# Antibody Fv design against an actinomycete ArsR-type helix-turn-helix protein

A histidine at the end of a helix sat in the midst of the binding site, with an arginine one turn before it and two glutamates in the loop beyond. The target was an HTH arsR-type domain-containing protein from Actinomycetes, and the binder was an antibody Fv. All structures and binding effects here were computed, and experiments would be needed to confirm them.

Target sequence: MQFQSPEEYKVEVFRALGDPIRLDIMSRMIHSEEVACTDLERILPVSKSTISYHIKVLSGAGLVHVRKEGRNYFYRARRDIIDEHLPGLQDLIDAPR

Starting Fv: VH: EVQLVQSGAEVKKPGESLKISCKGSGYDFTDYFTHWVRQAPGQRLEWMGSINTDTGKPAYNQKFKDRFVFSLDTSVSTAYLQISSLKAEDTAVYYCARLQSISKSYWGQGTTVTVSS VL: DIQMTQSPSSVSASVGDRVTITCSASQGVRRYVNWYQQKPGKAPKLLIYHANFLQSGVPSRFSGSGSGTDFTLTISSLQPEDFATYYCQYPYYGSWTFGGGTKLEIK

Co-folded model of the target and the binder:
């Protein structure tokens, strides 16, 4: 992951998380190792194309990794990026309270 | 077909060491953490910790940060649990597990460890 | 640290009965509780994920509900193959916390 500056990266992260659907997606990933697109289709009240759009925004901010297996898409939080550059973001998103 | 196959049952004496293996097949081994779970006879499932199979970095439940070591051999898609200075309390079934998605989990068959004089 | 407390620790019930098992979290966990079934000598099997979604192949007599701190697993009409121990689980950022288990026995 290549970032121009820590401040520029934080801005991109806040932009990517500034949506209730993307926060829900990230919360699901925090509470799983990996999330299938089909799981999100079952859980979220939005189309597959809308899910793909939101994943693209999160991936563009370096928060999500996308894996394709045949016709199926799988998503996971970039815990490596979060732990190194955004420590504690998982708690901000959805810690137990 | 995703499978996790564990090494066989162990009978040991206190003070000895052992190493349990968990071989993953049917998936890219380094794409998924391997988790370790203990279950003493008649007791609850206890999460012991996990290992990042890409980096080799372990994360331990605080209860298991002494005498328990997770390791890997990625060339044979295998995770290991090493237990040193065995105690009678270590008598349990030890499971390895991984998840693919929130709706799927995969578990090894378990390795029964008996520690007795 | 999150604690998951199950009750009852054991249930004795007859085939056809409705059985309810509860799980309480020490802090709010929204809906992120999974339920596992474990038969003697076998690895646990995922039944329900994120409170109320049934795993593929799980019979519809199993259902889950709850959010926040209080969660239930319900078997609407108990079958002989349902005798097992049931565990709730809270997964968070790669860590797992299991409840104490509920052993379901035939009466």

Numbering is sequential along each chain, rather than by an antibody scheme. Binder residues are marked VH or VL, and unmarked residues belong to the target. Each mutant was made from the best design so far and compared with it.

1. VL Y90I replaced a CDR-L3 tyrosine that packed against His31 and hydrogen-bonded to it. The mutant was predicted to bind much more weakly, and no reliable pose emerged. Isoleucine has neither a flat ring nor a polar group, and the histidine probably needed at least one of these.

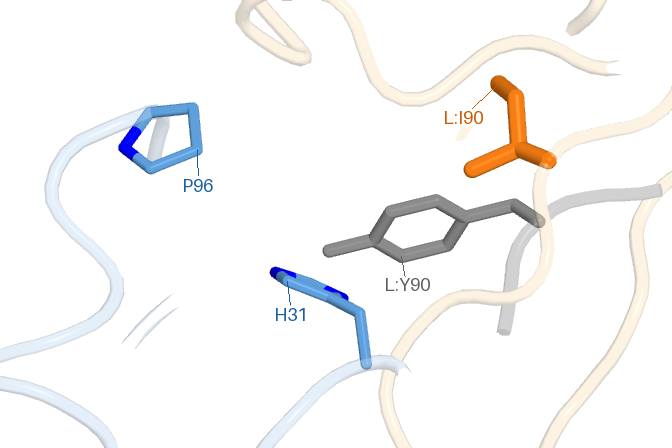
VL Y90I near target His31 and Pro96, with the old side chain gray, the new one orange and target residues blue. In every panel, a dashed line is a polar contact in that particular model; the discussion ignores those that don't recur across predictions.

2. VH F33E changed a CDR-H1 phenylalanine that lay against target Glu33 and hydrogen-bonded to it through the backbone. The predicted effect was strongly negative. The complex could not be modelled with confidence, plausibly because a packing ring had given way to a negative charge beside another carboxylate.

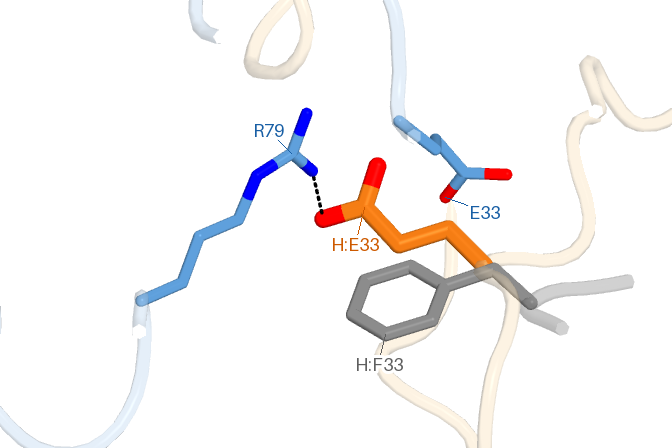
VH F33E with target Glu33 and Arg79.

3. VL Y32R, in CDR-L1, removed a tyrosine that hydrogen-bonded to Ser27 and packed on Ser27, Arg28 and His31. This was expected to hurt badly. No dependable binding mode was found, and the likely cause was the loss of a ring that covered this face of the helix.

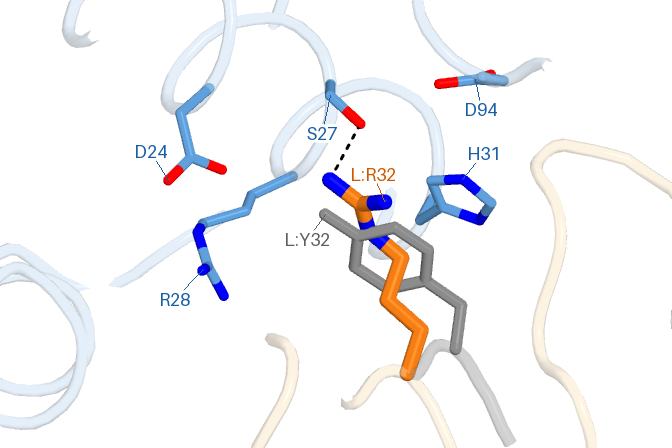
VL Y32R among target Asp24, Ser27, Arg28, His31 and Asp94.

4. VH S101W changed a CDR-H3 serine that only grazed Ser32, Glu34, Ala36 and Asp39. By the score, the mutant was far inferior, and its placement was uncertain. A small residue with light contacts may still have little room around it, and the indole was probably too large.

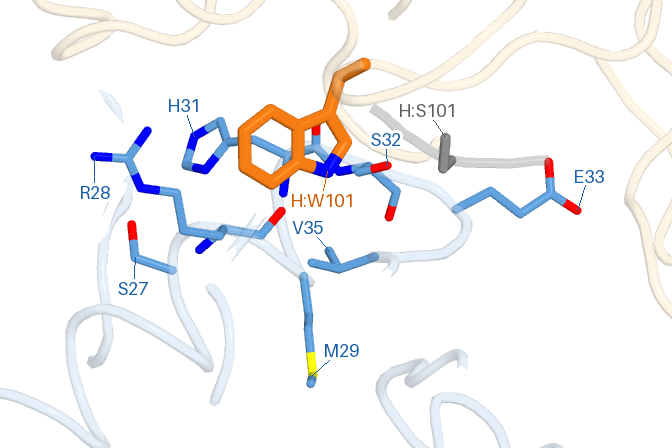
VH S101W laid onto the earlier design's pose, near target His31, Ser32, Glu33 and Val35.

5. VH L99Q altered a CDR-H3 leucine that made only slight contact with Glu33. The modelled interface deteriorated sharply, leaving no trustworthy pose. So small a contact did not explain the result, though the leucine may have supported the loop through hydrophobic packing.

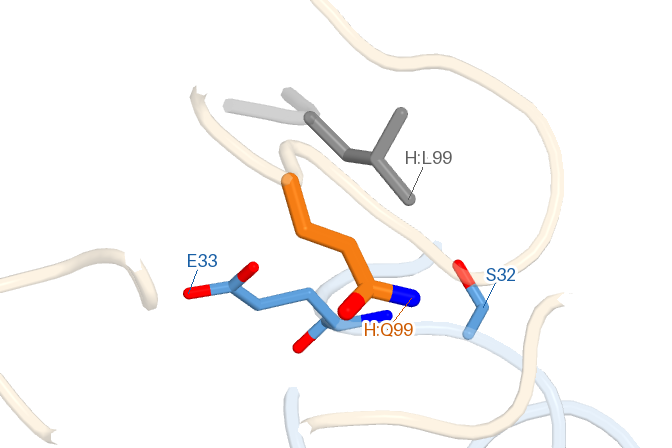
VH L99Q laid onto the earlier design's pose, beside target Ser32 and Glu33.

6. VL H50Y/Y93S combined changes in CDR-L2 and CDR-L3. VL His50 had packed on Arg28 and hydrogen-bonded to it, while VL Tyr93 had packed on Ile30, Arg79, Asp83 and Gln90, with hydrogen bonds to Asp83 and the Ile30 backbone. Much weaker binding was predicted, without a credible pose. Serine could hardly cover the tyrosine's broad patch, but neither change was tested alone, so the blame could not be assigned.

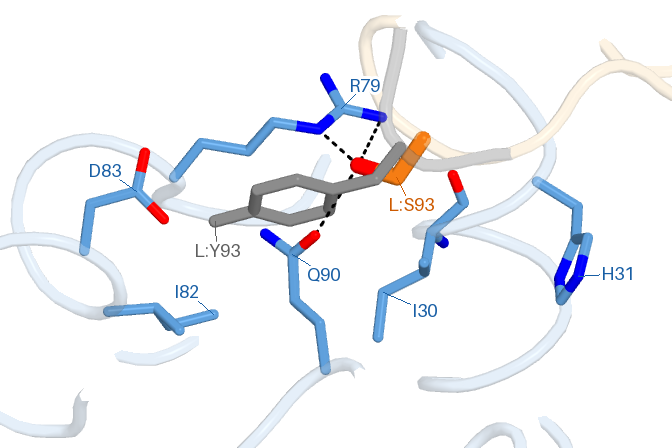
VL Y93S with target Ile30, Arg79, Asp83 and Gln90.

7. VH L99D put an acid in place of the leucine that brushed Glu33. The predicted effect was heavily negative, and the Fv found no convincing position. Repulsion from Glu33 was possible, but neutral glutamine had fared similarly, making the loss of a hydrophobic side chain the simpler explanation.

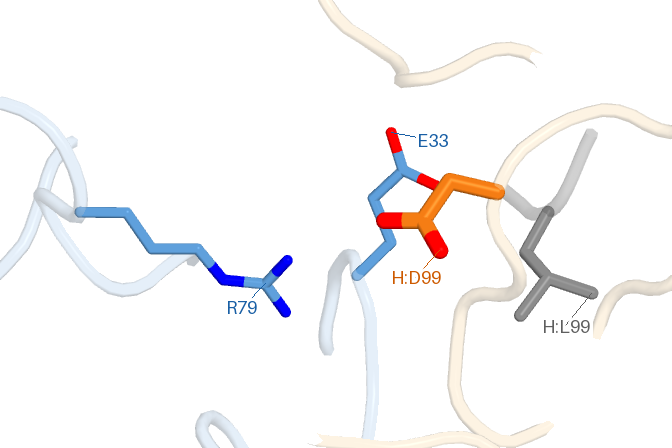
VH L99D laid onto the earlier design's pose, near target Glu33 and Arg79.

8. VH Y32W replaced a CDR-H1 tyrosine that packed on Glu34 and hydrogen-bonded to both Glu34 and Arg67. The mutant was predicted to bind more weakly. Tryptophan kept the packing but made neither hydrogen bond, suggesting that the tyrosine hydroxyl, which can both donate and accept, suited this pair of opposite charges.

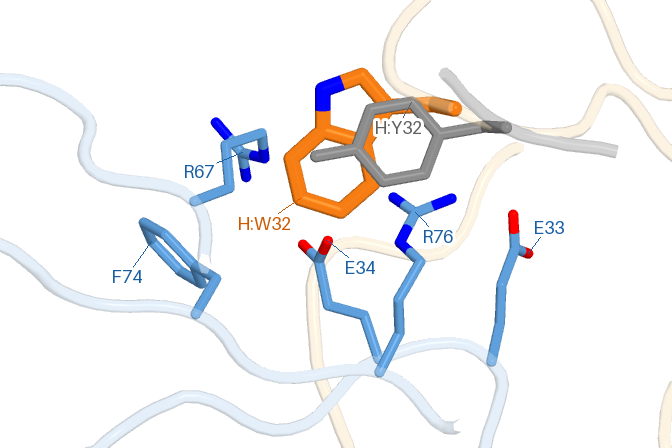
VH Y32W with target Glu34, Arg67 and Arg76.

9. VL F53Y added a hydroxyl to a CDR-L2 ring that rested on Ile43. Predicted binding was about the same, and the change was not kept. The tyrosine packed on Arg42 as well as Ile43. Elsewhere, gains such as a salt bridge from VH Asp31 to Arg76 may have been offset by lost hydrogen bonds to Arg67 and Asp39.

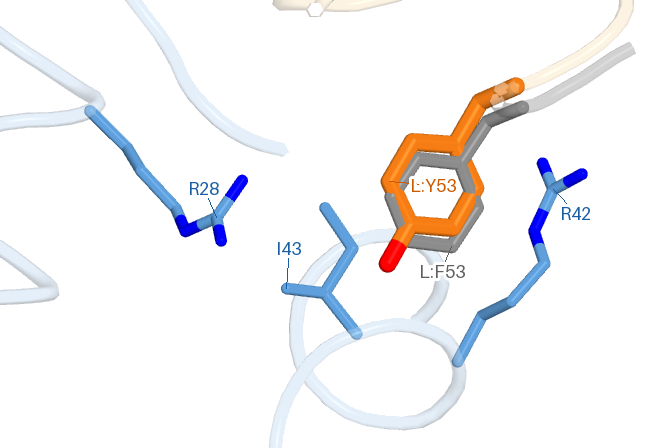
VL F53Y with target Arg28, Arg42 and Ile43.

10. VL H50E changed the histidine that packed on Arg28 and hydrogen-bonded to it. The modelled interface improved, and this mutant became the best design so far. The glutamate formed a salt bridge with Arg28. VL Arg31 also lay close to that arginine, so an acid probably offset an awkward gathering of positive charge.

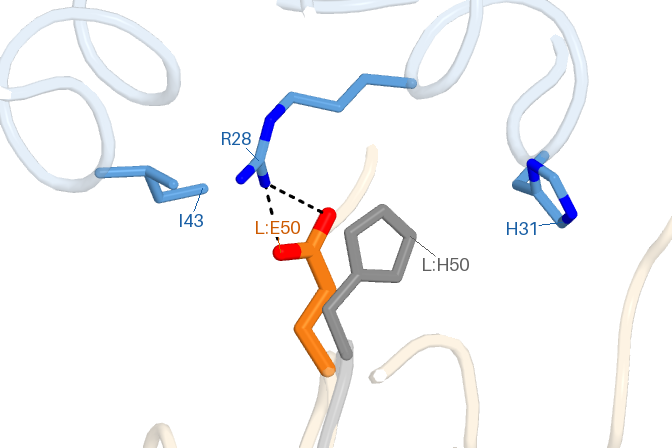
VL H50E with target Arg28, His31 and Ile43.

11. VL Y90W enlarged the ring that hydrogen-bonded to His31 and, in the current model, packed on His31 and Pro96. Tighter binding was predicted, and the change was carried forward with VL H50E. Tryptophan kept a hydrogen bond to His31, while VH Ser101 gained packing on Val35 and a hydrogen bond to the Ala36 backbone. Some contacts of VL Tyr92 and VH Ile102 were lost. Unlike isoleucine, the indole remained aromatic and able to hydrogen-bond, and it may have seated the Fv better.

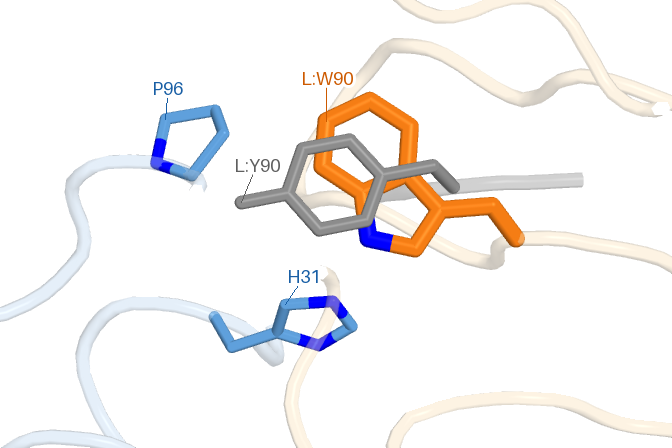
VL Y90W with target His31 and Pro96.

12. VH F33Y added a hydroxyl to the phenylalanine that packed on Glu33 and bonded to it through the backbone. The mutant was far inferior by the score. Both contacts survived, so they did not explain the drop. VH Ser101 lost its packing on Val35 and Ala36, and VL Glu50 its packing on Arg28, perhaps reflecting a shift in the whole Fv.

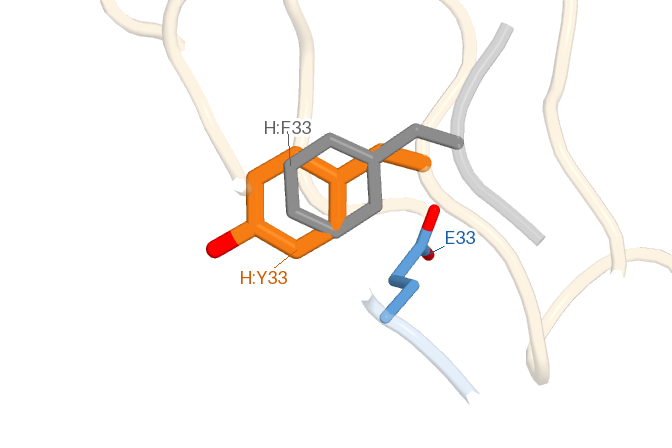
VH F33Y beside target Glu33.

13. VL Y32R was tried on the updated design, where the tyrosine hydrogen-bonded to Ser27 and packed on Arg28 and His31. It was expected to hurt severely. The arginine kept a bond to Ser27 and formed salt bridges with Asp24 and Asp94, but it sat close to the like charge of Arg28 and no longer packed on His31. The backbone bond from VL Tyr93 to His31 also disappeared. The new salt bridges apparently could not make up for the ring.

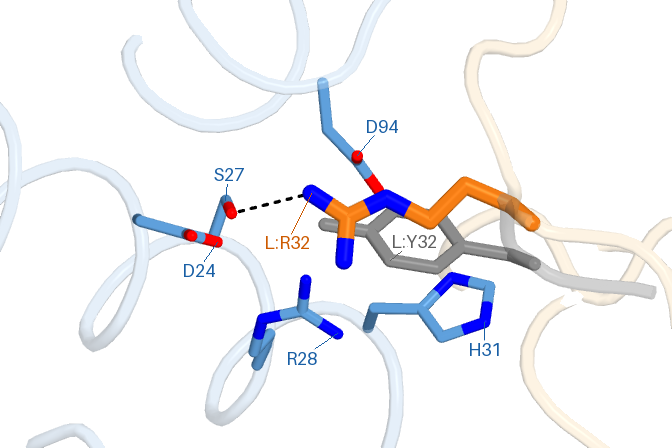
VL Y32R with target Asp24, Ser27, Arg28, His31 and Asp94.

14. VL R30F replaced a CDR-L1 arginine that, at this stage, hydrogen-bonded to Ser27 and the Ile93 backbone. The modelled interface deteriorated greatly. Phenylalanine found no stable contact, and VH Ser101 lost its hold on Val35 and Ala36, although VH Asp31 gained a salt bridge with Arg76. In this setting, the arginine's bonds or charge seemed to go uncompensated.

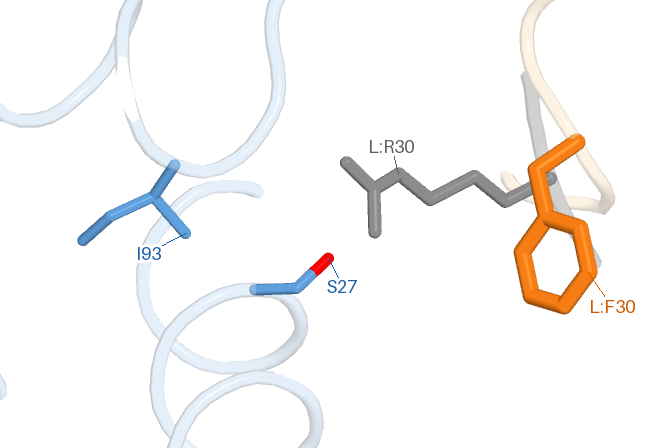
VL R30F near target Ser27 and Ile93.

15. VH Q100L/VL R30F changed a CDR-H3 glutamine that skimmed Glu34, Arg67 and Phe74, together with the arginine bonded to Ser27 and Ile93. The pair was predicted to bind far more weakly. The leucine scarcely reached Glu34 and Arg67, and the phenylalanine again lacked a steady partner. VL R30F alone had produced a similar picture, so the leucine offered no rescue and its own effect remained unclear.

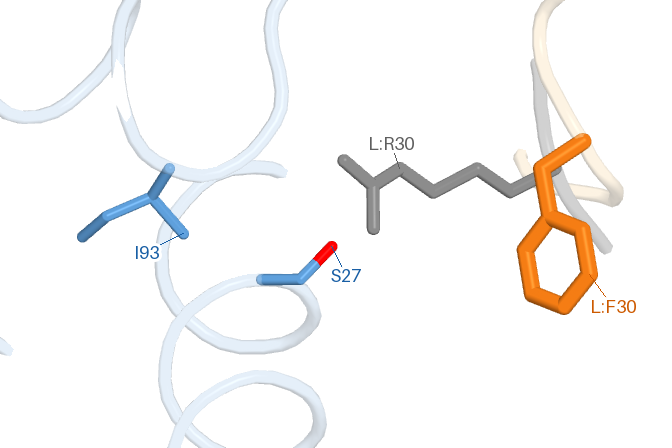
VL R30F, from the double mutant, near target Ser27 and Ile93.

16. VL Y92K changed a CDR-L3 tyrosine whose contacts had by now narrowed to packing on His31. The predicted effect was roughly neutral, and the change was not adopted on its own. Lysine also packed on His31, presumably through its aliphatic stem. VL Tyr93 gained contact with Ser32, while VH Ser101 lost packing on Val35 and Ala36.

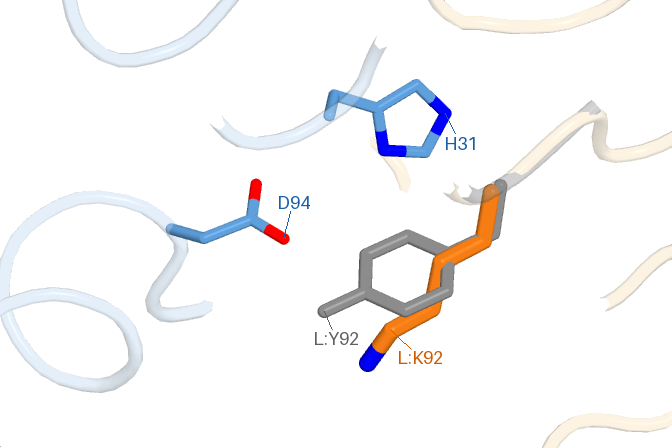
VL Y92K with target His31 and Asp94.

17. VL R30F/Y92K replaced both the arginine bonded to Ser27 and Ile93 and the tyrosine lying on His31. The double mutant was superior by the score and became the best design so far. The phenylalanine now packed on Arg97, the lysine packed on His31, and VH Ser101 gained a backbone hydrogen bond with Glu34. Singly, one change had been very damaging and the other neutral, so the gain belonged to the pair. Lysine may have restored the positive charge given up with the arginine, or made room for the new ring, but the contacts did not settle this.

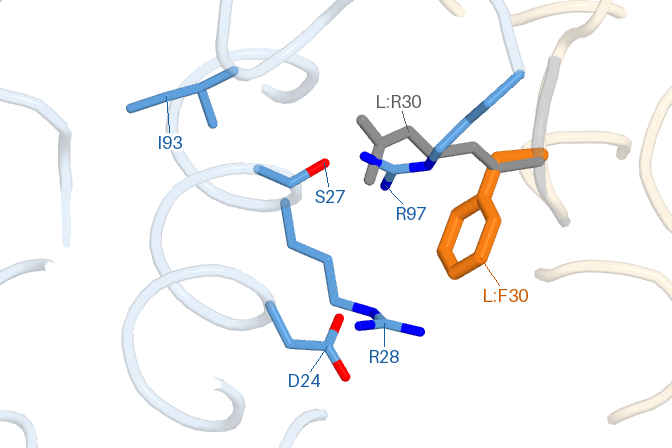
VL R30F, from the double mutant, with target Ser27, Arg28, Ile93 and Arg97.

18. VL Y32D placed an acid where the tyrosine hydrogen-bonded to Ser27 and packed on Arg28 and His31. The predicted effect was strongly negative, and no reliable complex was obtained. Although aspartate might have complemented Arg28, both charges had now fared badly here, pointing to the missing ring as the shared cause.

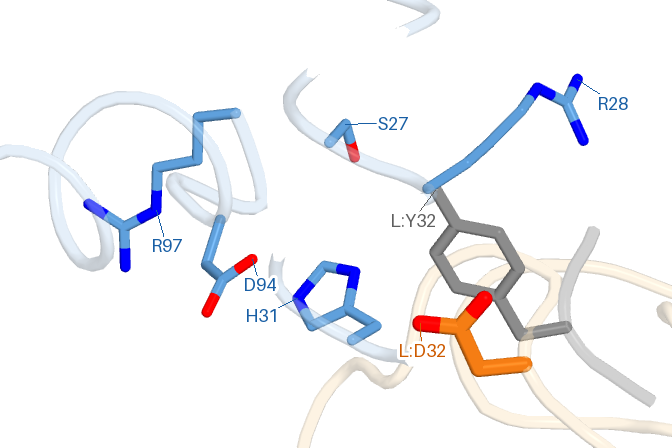
VL Y32D with target Ser27, Arg28, His31 and Asp94.

The best design overall was mutant 17, carrying VL R30F/H50E/Y90W/Y92K and an unchanged VH. Its interface was modelled with confidence, and it was predicted to bind far more tightly than the starting Fv.

Final Fv: VH: EVQLVQSGAEVKKPGESLKISCKGSGYDFTDYFTHWVRQAPGQRLEWMGSINTDTGKPAYNQKFKDRFVFSLDTSVSTAYLQISSLKAEDTAVYYCARLQSISKSYWGQGTTVTVSS VL: DIQMTQSPSSVSASVGDRVTITCSASQGVFRYVNWYQQKPGKAPKLLIYEANFLQSGVPSRFSGSGSGTDFTLTISSLQPEDFATYYCQWPKYGSWTFGGGTKLEIK

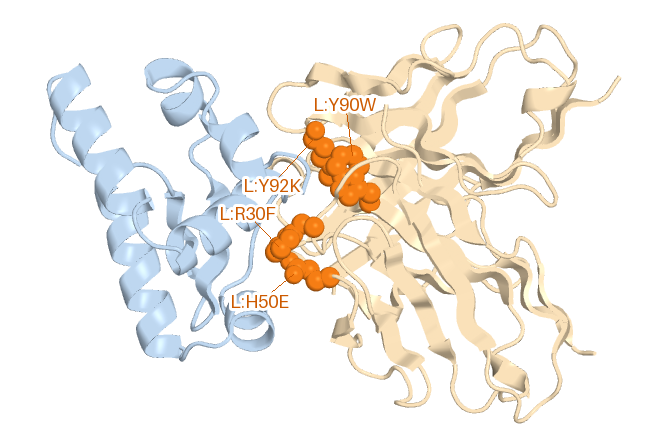
The whole final complex, with the target pale blue, the binder pale orange and the side chains that differ from the start as orange spheres.

On the helix bearing Arg28 and His31, the predictions favored aromatic cover and one well-placed acid. His31 was best served by tyrosine at VL 32 and tryptophan at VL 90, with VL Tyr93 bonded to its backbone, and Arg28 by glutamate at VL 50. Phenylalanine at VL 30, against Arg97, was favored only alongside lysine at VL 92. Either phenylalanine or tyrosine served at VL 53, over Ile43.

Along the stretch from Glu33 to Asp39, the predictions favored phenylalanine at VH 33, the tyrosine hydroxyl at VH 32, hydrophobic leucine at VH 99 and a small serine at VH 101. VH Ile102 and VH Ser103 also held Asp39, although neither was varied. The changes to avoid were a charge in place of VL Tyr32, isoleucine at VL 90, polar residues at VH 99, tryptophan at VH 32 or VH 101, and glutamate or even tyrosine at VH 33.